Q: The starting design is a 73-residue minibinder against an AsmA-like C-terminal domain-containing protein from Actinomycetota.

Target: MTAGRWEINAVDGADVRLRSGRVGLMSVNVSAPVASGLLHISAHEITLTLNLALDQLKTGNFLLQSAARSIVTRNKAHTLVYSGKGPLGETWWVSGVAQAGSIEVELGLTITPVASGASLMGEIEIVGSANMGTVHLPIPGMGTIDDFSFDVDAKLPLQASSG

Binder: NKKKEAIDQLAFFPLLAMQAMEYQKKLDYVLKNADEGEKAKQFEKIRKDFEDFALKFFDKLMAYVKKQEDKDN

The two are predicted to dock like this:
Amino acid sequence: MTAGRWEINAVDGADVRLRSGRVGLMSVNVSAPVASGLLHISAHEITLTLNLALDQLKTGNFLLQSAARSIVTRNKAHTLVYSGKGPLGETWWVSGVAQAGSIEVELGLTITPVASGASLMGEIEIVGSANMGTVHLPIPGMGTIDDFSFDVDAKLPLQASSG
Amino acid sequence: NKKKEAIDQLAFFPLLAMQAMEYQKKLDYVLKNADEGEKAKQFEKIRKDFEDFALKFFDKLMAYVKKQEDKDN
Repeated sequence: MTAGRWEINAVDGADVRLRSGRVGLMSVNVSAPVASGLLHISAHEITLTLNLALDQLKTGNFLLQSAARSIVTRNKAHTLVYSGKGPLGETWWVSGVAQAGSIEVELGLTITPVASGASLMGEIEIVGSANMGTVHLPIPGMGTIDDFSFDVDAKLPLQASSG
Repeated sequence: NKKKEAIDQLAFFPLLAMQAMEYQKKLDYVLKNADEGEKAKQFEKIRKDFEDFALKFFDKLMAYVKKQEDKDN
């Protein structure tokens, strides 16, 4: 992929997947479609912006999905916005913040370009992990969760921008 | 501290998923055993009951996190 602006548009299969680490016997897998995004490649910097539609999240469990969407709507967290940047180098790595409603999480992402036959089309793979350490649950009898983490991954098609 | 508050909030969803499994057992029972004319009504009741639980649980968690934040300051 060459320098410039690359748009990520809402298309079938353009989802970001989030997987929590285990809490007791449970882990949660969530996906959310990309509503829009921008990858900007300059001579010395990479910038990534993603907007995810959390009101369309999928979990694979109908009850959890229904309730999670209701929580998102009630708390005006319809869109998760990620904004990250990093130096252009051998490894495409960005450091940034994911925000939805009142929740902010720092998150680094490794970006891997995927070969494309078309000069105006591309694809990236995104992988990240956030380890939040020990979490103190504010619920009597629950105690702490060690090594609470999230993994993030996506494969996102790109289109060169006219600008 | 916004980072600690966000971390506590994110742990909510695995806990909610544990409760969803208990309600899923009720759903599975209805789908297997209820009369055809009652399935949709009972399904919707279980879905709404879980949704109401989840919203109240989230509100209690957020209030608790806020109260702990005030004590630590």

How does it sit?

A: Its first helix lays Leu10, Ala11, Pro14 and Leu15 against hydrophobic strands and loops of the target. Its second follows a helical stretch of the target, adding hydrogen bonds and a salt bridge. All structures and outcomes here are computed, so experiments might show otherwise.

Q: With binder leucine 15 to tyrosine, is binding tightened or loosened?

A: Tightened, the predictions suggest, making this the running best. Position 15 trades the target's Val23 and Leu137 for Ile139 and keeps Met142. An aromatic ring may suit that hydrophobic loop.

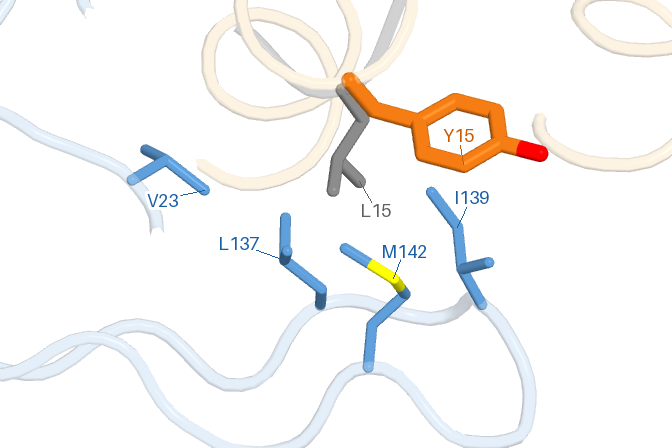
Leucine 15 to tyrosine near target Val23, Leu137, Ile139 and Met142, with the old side chain gray, the new orange and target residues blue. Only one of the repeated predictions is pictured each time, with dashes for its possible hydrogen bonds; only those that persist from model to model count as bonds in the text.

Q: Would alanine 11 to glycine with arginine 47 to lysine raise or lower binding?

A: Lower it sharply, by prediction. Glycine largely gives up alanine's contact with target Leu137 and Phe148, while lysine loses arginine's hydrogen bond to target Ser66. Either loss could matter.

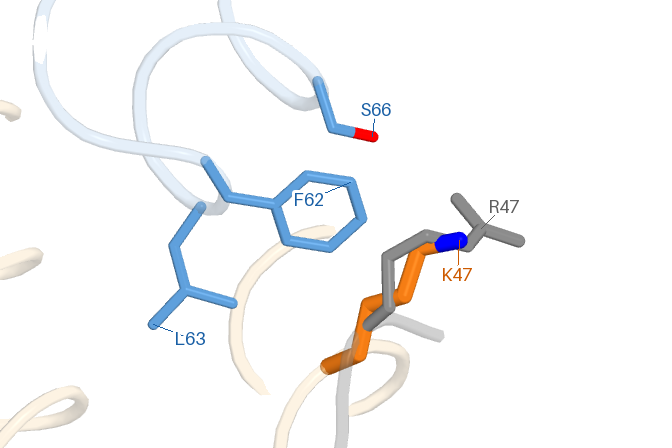
Arginine 47 to lysine, with target Phe62, Leu63 and Ser66.

Q: Would the binder hold more firmly with alanine 6 to isoleucine and proline 14 to tyrosine?

A: No, less firmly, as modelled. Ile6 adds target Glu104 and Tyr14 hydrogen-bonds to the backbone of target Val23, but the binder's Ile7 and Ala11 lose target Met132 and Phe148 respectively. Added bulk may unsettle the helix.

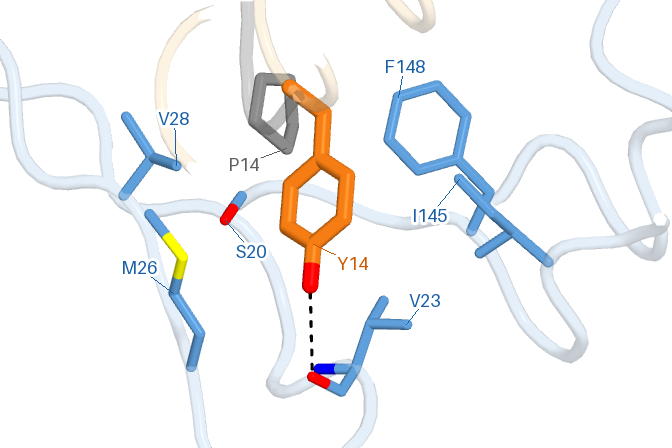
Proline 14 to tyrosine, with target Val23, Val28, Ile145 and Phe148.

Q: Is aspartate 8 to glutamine with leucine 10 to tyrosine favourable or unfavourable?

A: Unfavourable, in the predictions. Gln8 settles closer to target Val135, and Tyr10 adds target Ile103 and Val105 to leucine's contact with Met132. These gains don't explain the decline.

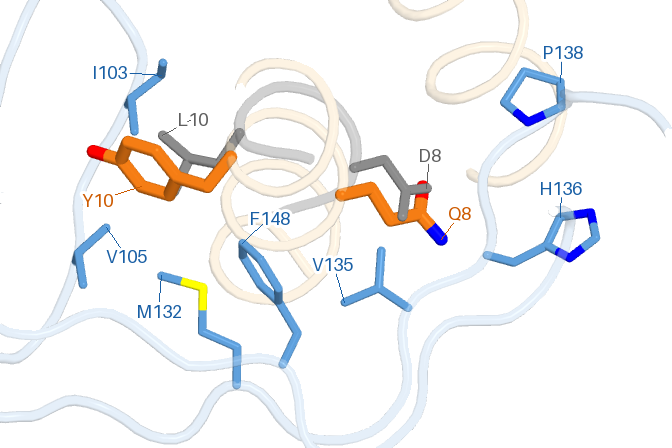
Aspartate 8 to glutamine and leucine 10 to tyrosine, with target Ile103, Val105, Met132 and Val135.

Q: Do glutamine 9 to leucine and phenylalanine 13 to valine tighten or loosen binding?

A: Seemingly neither, as computed, so the running best stays. Position 9 still meets target Ile103, while position 13 exchanges target Ile71 for Val28, perhaps an even trade.

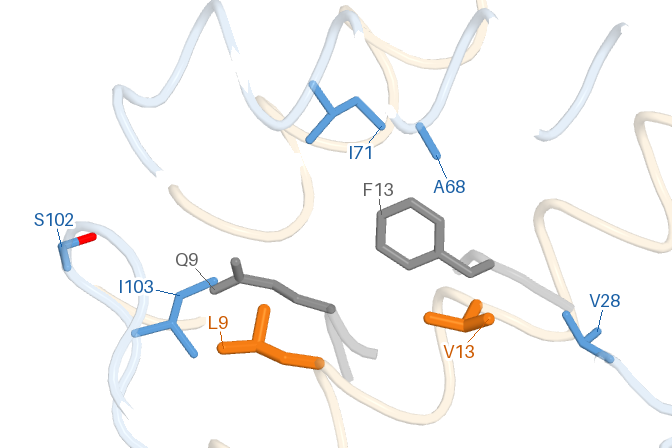
Glutamine 9 to leucine and phenylalanine 13 to valine, with target Val28, Ile71 and Ile103.

Q: Should alanine 20 to phenylalanine with leucine 55 to tryptophan raise or lower binding?

A: Predicted binding falls steeply. Ala20 rests against target Leu64, and Leu55 against target Ile71 and Arg74. Large rings may not fit along that helix, but this candidate cannot be placed reliably, so its contacts are unknown.

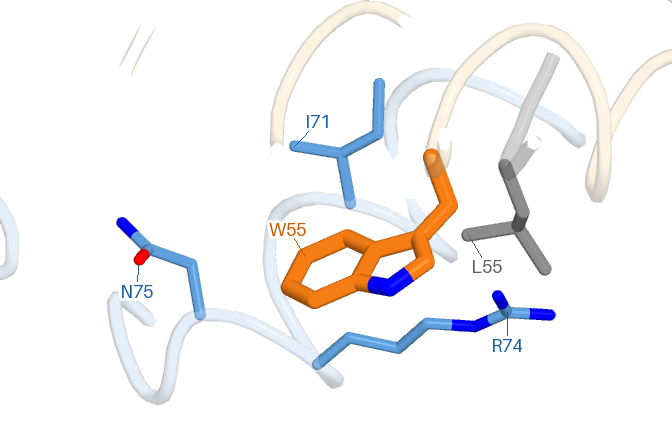
Leucine 55 to tryptophan, with target Ile71, Arg74 and Asn75.

Q: Would alanine 11 to glutamine and tyrosine 15 to leucine give a firmer hold?

A: No, a weaker one is expected. Polar Gln11 trades target Phe148 for Val135, and Leu15 leaves target Ile139 and Met142 for Val23 and Leu137. Since this undoes the earlier gain, glutamine's share is unclear.

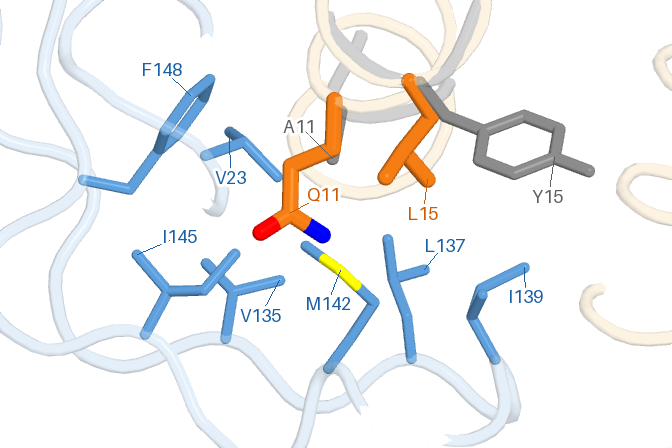
Alanine 11 to glutamine and tyrosine 15 to leucine, with target Val135, Leu137, Met142 and Phe148.

Q: Is leucine 27 to valine with phenylalanine 43 to isoleucine favourable or unfavourable?

A: Favourable, by prediction, and both carry forward. Leu27 only grazes target Leu63, and Phe43 has no lasting partner. Both new branched side chains meet target Phe62, plausibly covering its hydrophobic ring together.

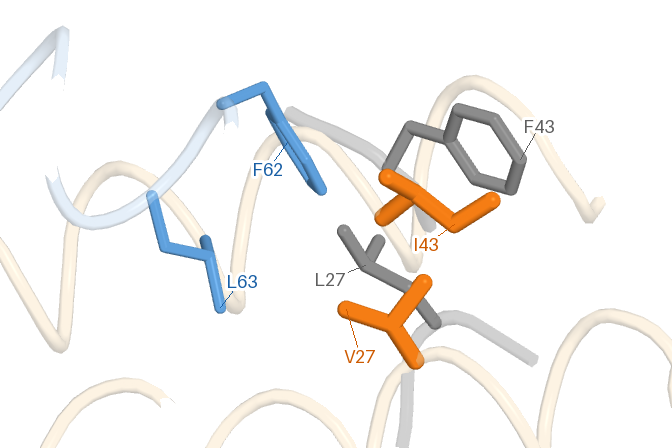
Leucine 27 to valine and phenylalanine 43 to isoleucine, with target Phe62 and Leu63.

Q: With alanine 6 to serine, is binding tightened or loosened?

A: Tightened, as modelled, giving a new running best. Serine keeps alanine's contact with target Ile103 and hydrogen-bonds to the backbone of neighbouring Glu104. That bond to a strand may outweigh hydrophobic contacts lost elsewhere.

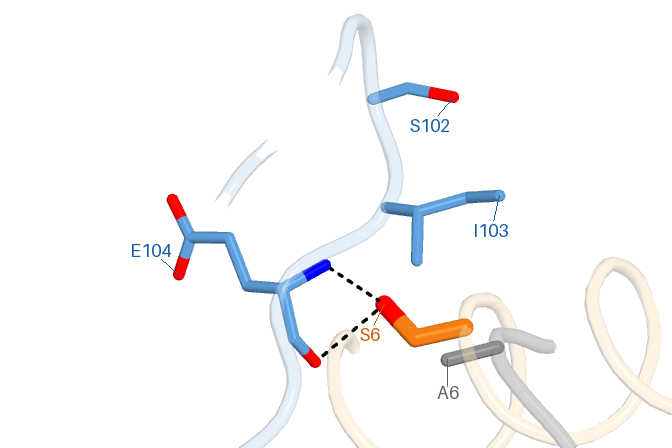
Alanine 6 to serine, with target Ser102, Ile103 and Glu104.

Q: Relative to that, would lysine 4 to histidine and tyrosine 23 to valine raise or lower binding?

A: Neither, the predictions suggest, so both are left behind. His4 loses lysine's faint touch on target His136, while Val23 meets target Leu63 more fully than tyrosine does, without net benefit.

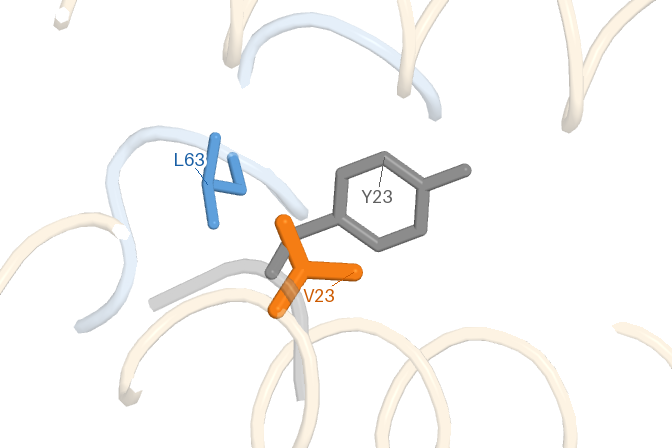
Tyrosine 23 to valine, with target Leu63.

Q: Would lysine 2 to arginine make the binder hold more firmly?

A: No, about as firmly, as computed, and lysine stays. Either positive side chain lies against target Glu104. The hydrogen bond to the backbone of target Ser102 disappears at no evident overall cost.

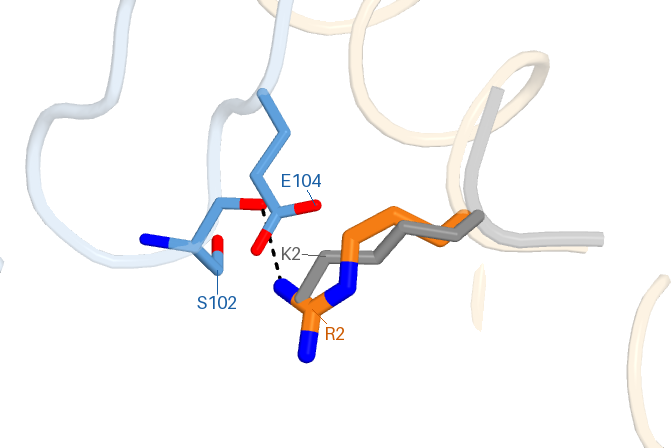
Lysine 2 to arginine, with target Ser102 and Glu104.

Q: Is tyrosine 15 to tryptophan with phenylalanine 58 to serine favourable or unfavourable?

A: Favourable, by prediction, and this candidate becomes the running best. Trp15 keeps target Met142, adds a hydrogen bond to its backbone and reaches Leu137 in the same loop. Ser58 keeps target Ile71 and hydrogen-bonds to target Asn75, whose amide phenylalanine merely lies near. Either replacement could supply the gain.

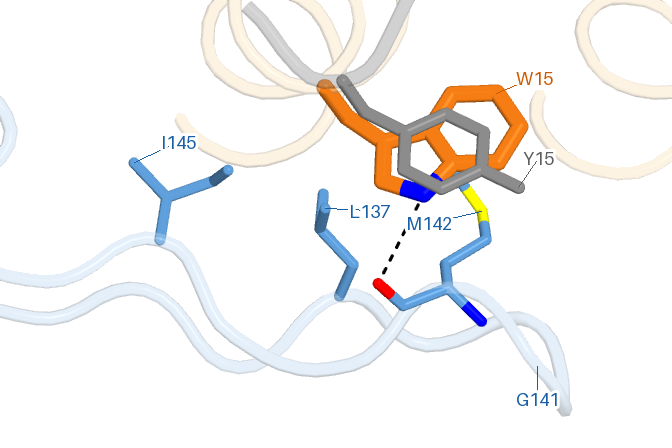
Tyrosine 15 to tryptophan, with target Leu137, Gly141, Met142 and Ile145.

Q: Does methionine 18 to alanine tighten or loosen binding?

A: Seemingly neither, as modelled, so methionine remains. It only brushes target Ile145, and alanine only brushes target Val23, suggesting a peripheral position.

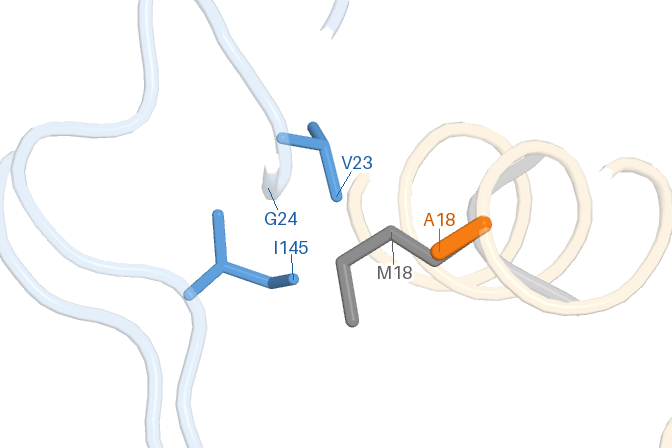
Methionine 18 to alanine, with target Val23, Gly24 and Ile145.

Q: Would phenylalanine 13 to tryptophan with lysine 60 to phenylalanine raise or lower binding?

A: Lower it, the predictions say. Trp13 adds target Val72 to Ala68 and Ile71, and position 60 shifts from target Ile139 to Pro138. The binder's Phe12 and Trp15 lose target Met142 and Leu137 respectively and meet Ile139 instead, possibly a poorer fit to the loop.

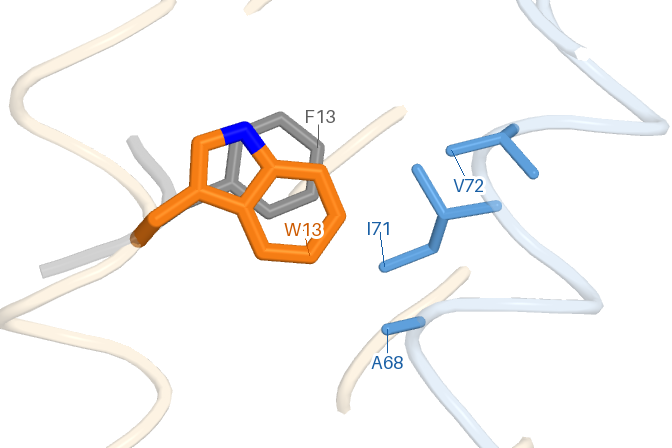
Phenylalanine 13 to tryptophan, with target Ala68, Ile71 and Val72.

Q: Would the hold be firmer with leucine 10 to aspartate and tyrosine 23 to phenylalanine?

A: No, it is predicted to be far weaker. Asp10 loses target Ile103 and Phe148 and puts a charge against the target's hydrophobic Val105 and Met132. Burying a carboxylate is costly and seems the likelier cause, since either ring at 23 hardly reaches target Leu63, though the replacements aren't separated.

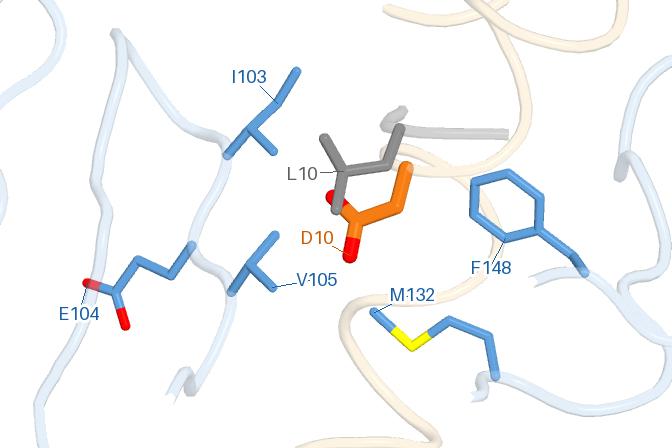
Leucine 10 to aspartate, with target Ile103, Val105, Met132 and Phe148.

Q: Is proline 14 to isoleucine with leucine 55 to valine favourable or unfavourable?

A: It looks neutral in the predictions and isn't kept. Ile14 adds target Val23, Val28 and Ile145, while the shorter Val55 loses target Ser70 and Ile71. The effects may cancel, or both may be small.

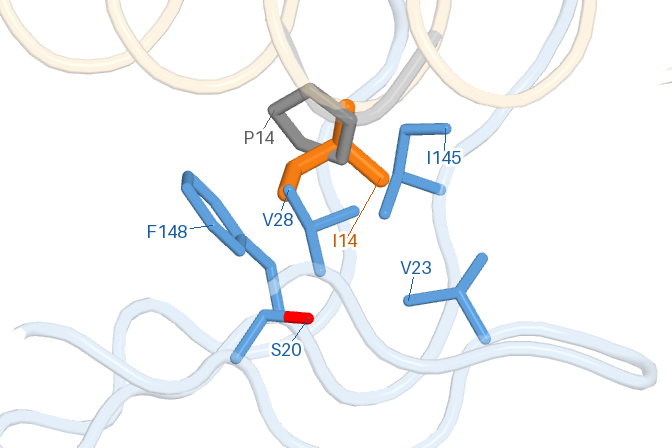
Proline 14 to isoleucine, with target Val23, Val28, Ile145 and Phe148.

Q: With proline 14 to tyrosine alone, is binding tightened or loosened?

A: Neither, as computed, so proline stays. Beyond proline's partner, target Phe148, tyrosine covers a wider patch and hydrogen-bonds to the backbones of target Val23 and Met26, yet gains nothing. This hints that Ile6 is the liability in the earlier pairing, although the surrounding binder differs.

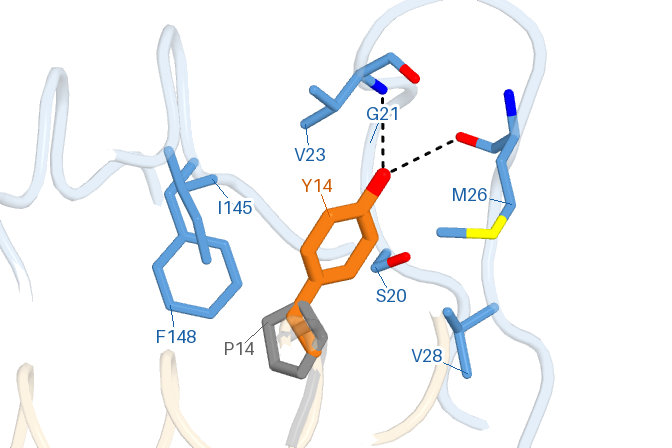
Proline 14 to tyrosine, with target Ser20, Val23, Met26 and Phe148.

Q: Which candidate is best overall?

A: The one carrying Ser6, Trp15, Val27, Ile43 and Ser58: NKKKESIDQLAFFPWLAMQAMEYQKKVDYVLKNADEGEKAKQIEKIRKDFEDFALKFSDKLMAYVKKQEDKDN

It is predicted to bind far better than the start, with a confidently modelled interface.

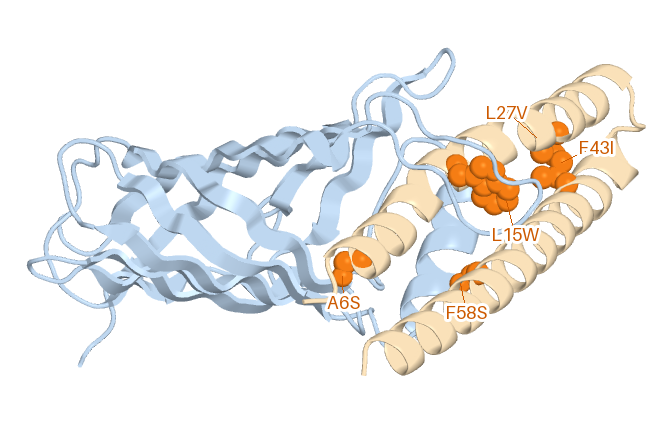
The whole final complex, with the target pale blue, the binder pale orange and side chains that differ from the start as orange spheres.

Q: What does this target want from a binder?

A: The predictions favour a hydrophobic centre on the first helix: leucine at 10 against the target's Ile103, Val105, Met132 and Phe148, alanine at 11, and an aromatic residue at 15 against the loop around target Met142. At 6 they favour a small side chain that can hydrogen-bond to the target's backbone.

Along the target's helical stretch, they favour branched hydrophobic residues at 27 and 43 beside target Phe62, and leucine at 55 over target Ile71. The binder's Arg47, Glu51, Ser58 and Asp59 supply polar partners for the target's Ser66, Ser70, Asn75 and Arg74 respectively.

They disfavour candidates with aspartate or tyrosine at 10, glycine or glutamine at 11, or added bulk at 20 and 55 or at 13 and 60, though each warning comes from paired replacements. Extra contact alone, as at position 14, does not ensure better predicted binding.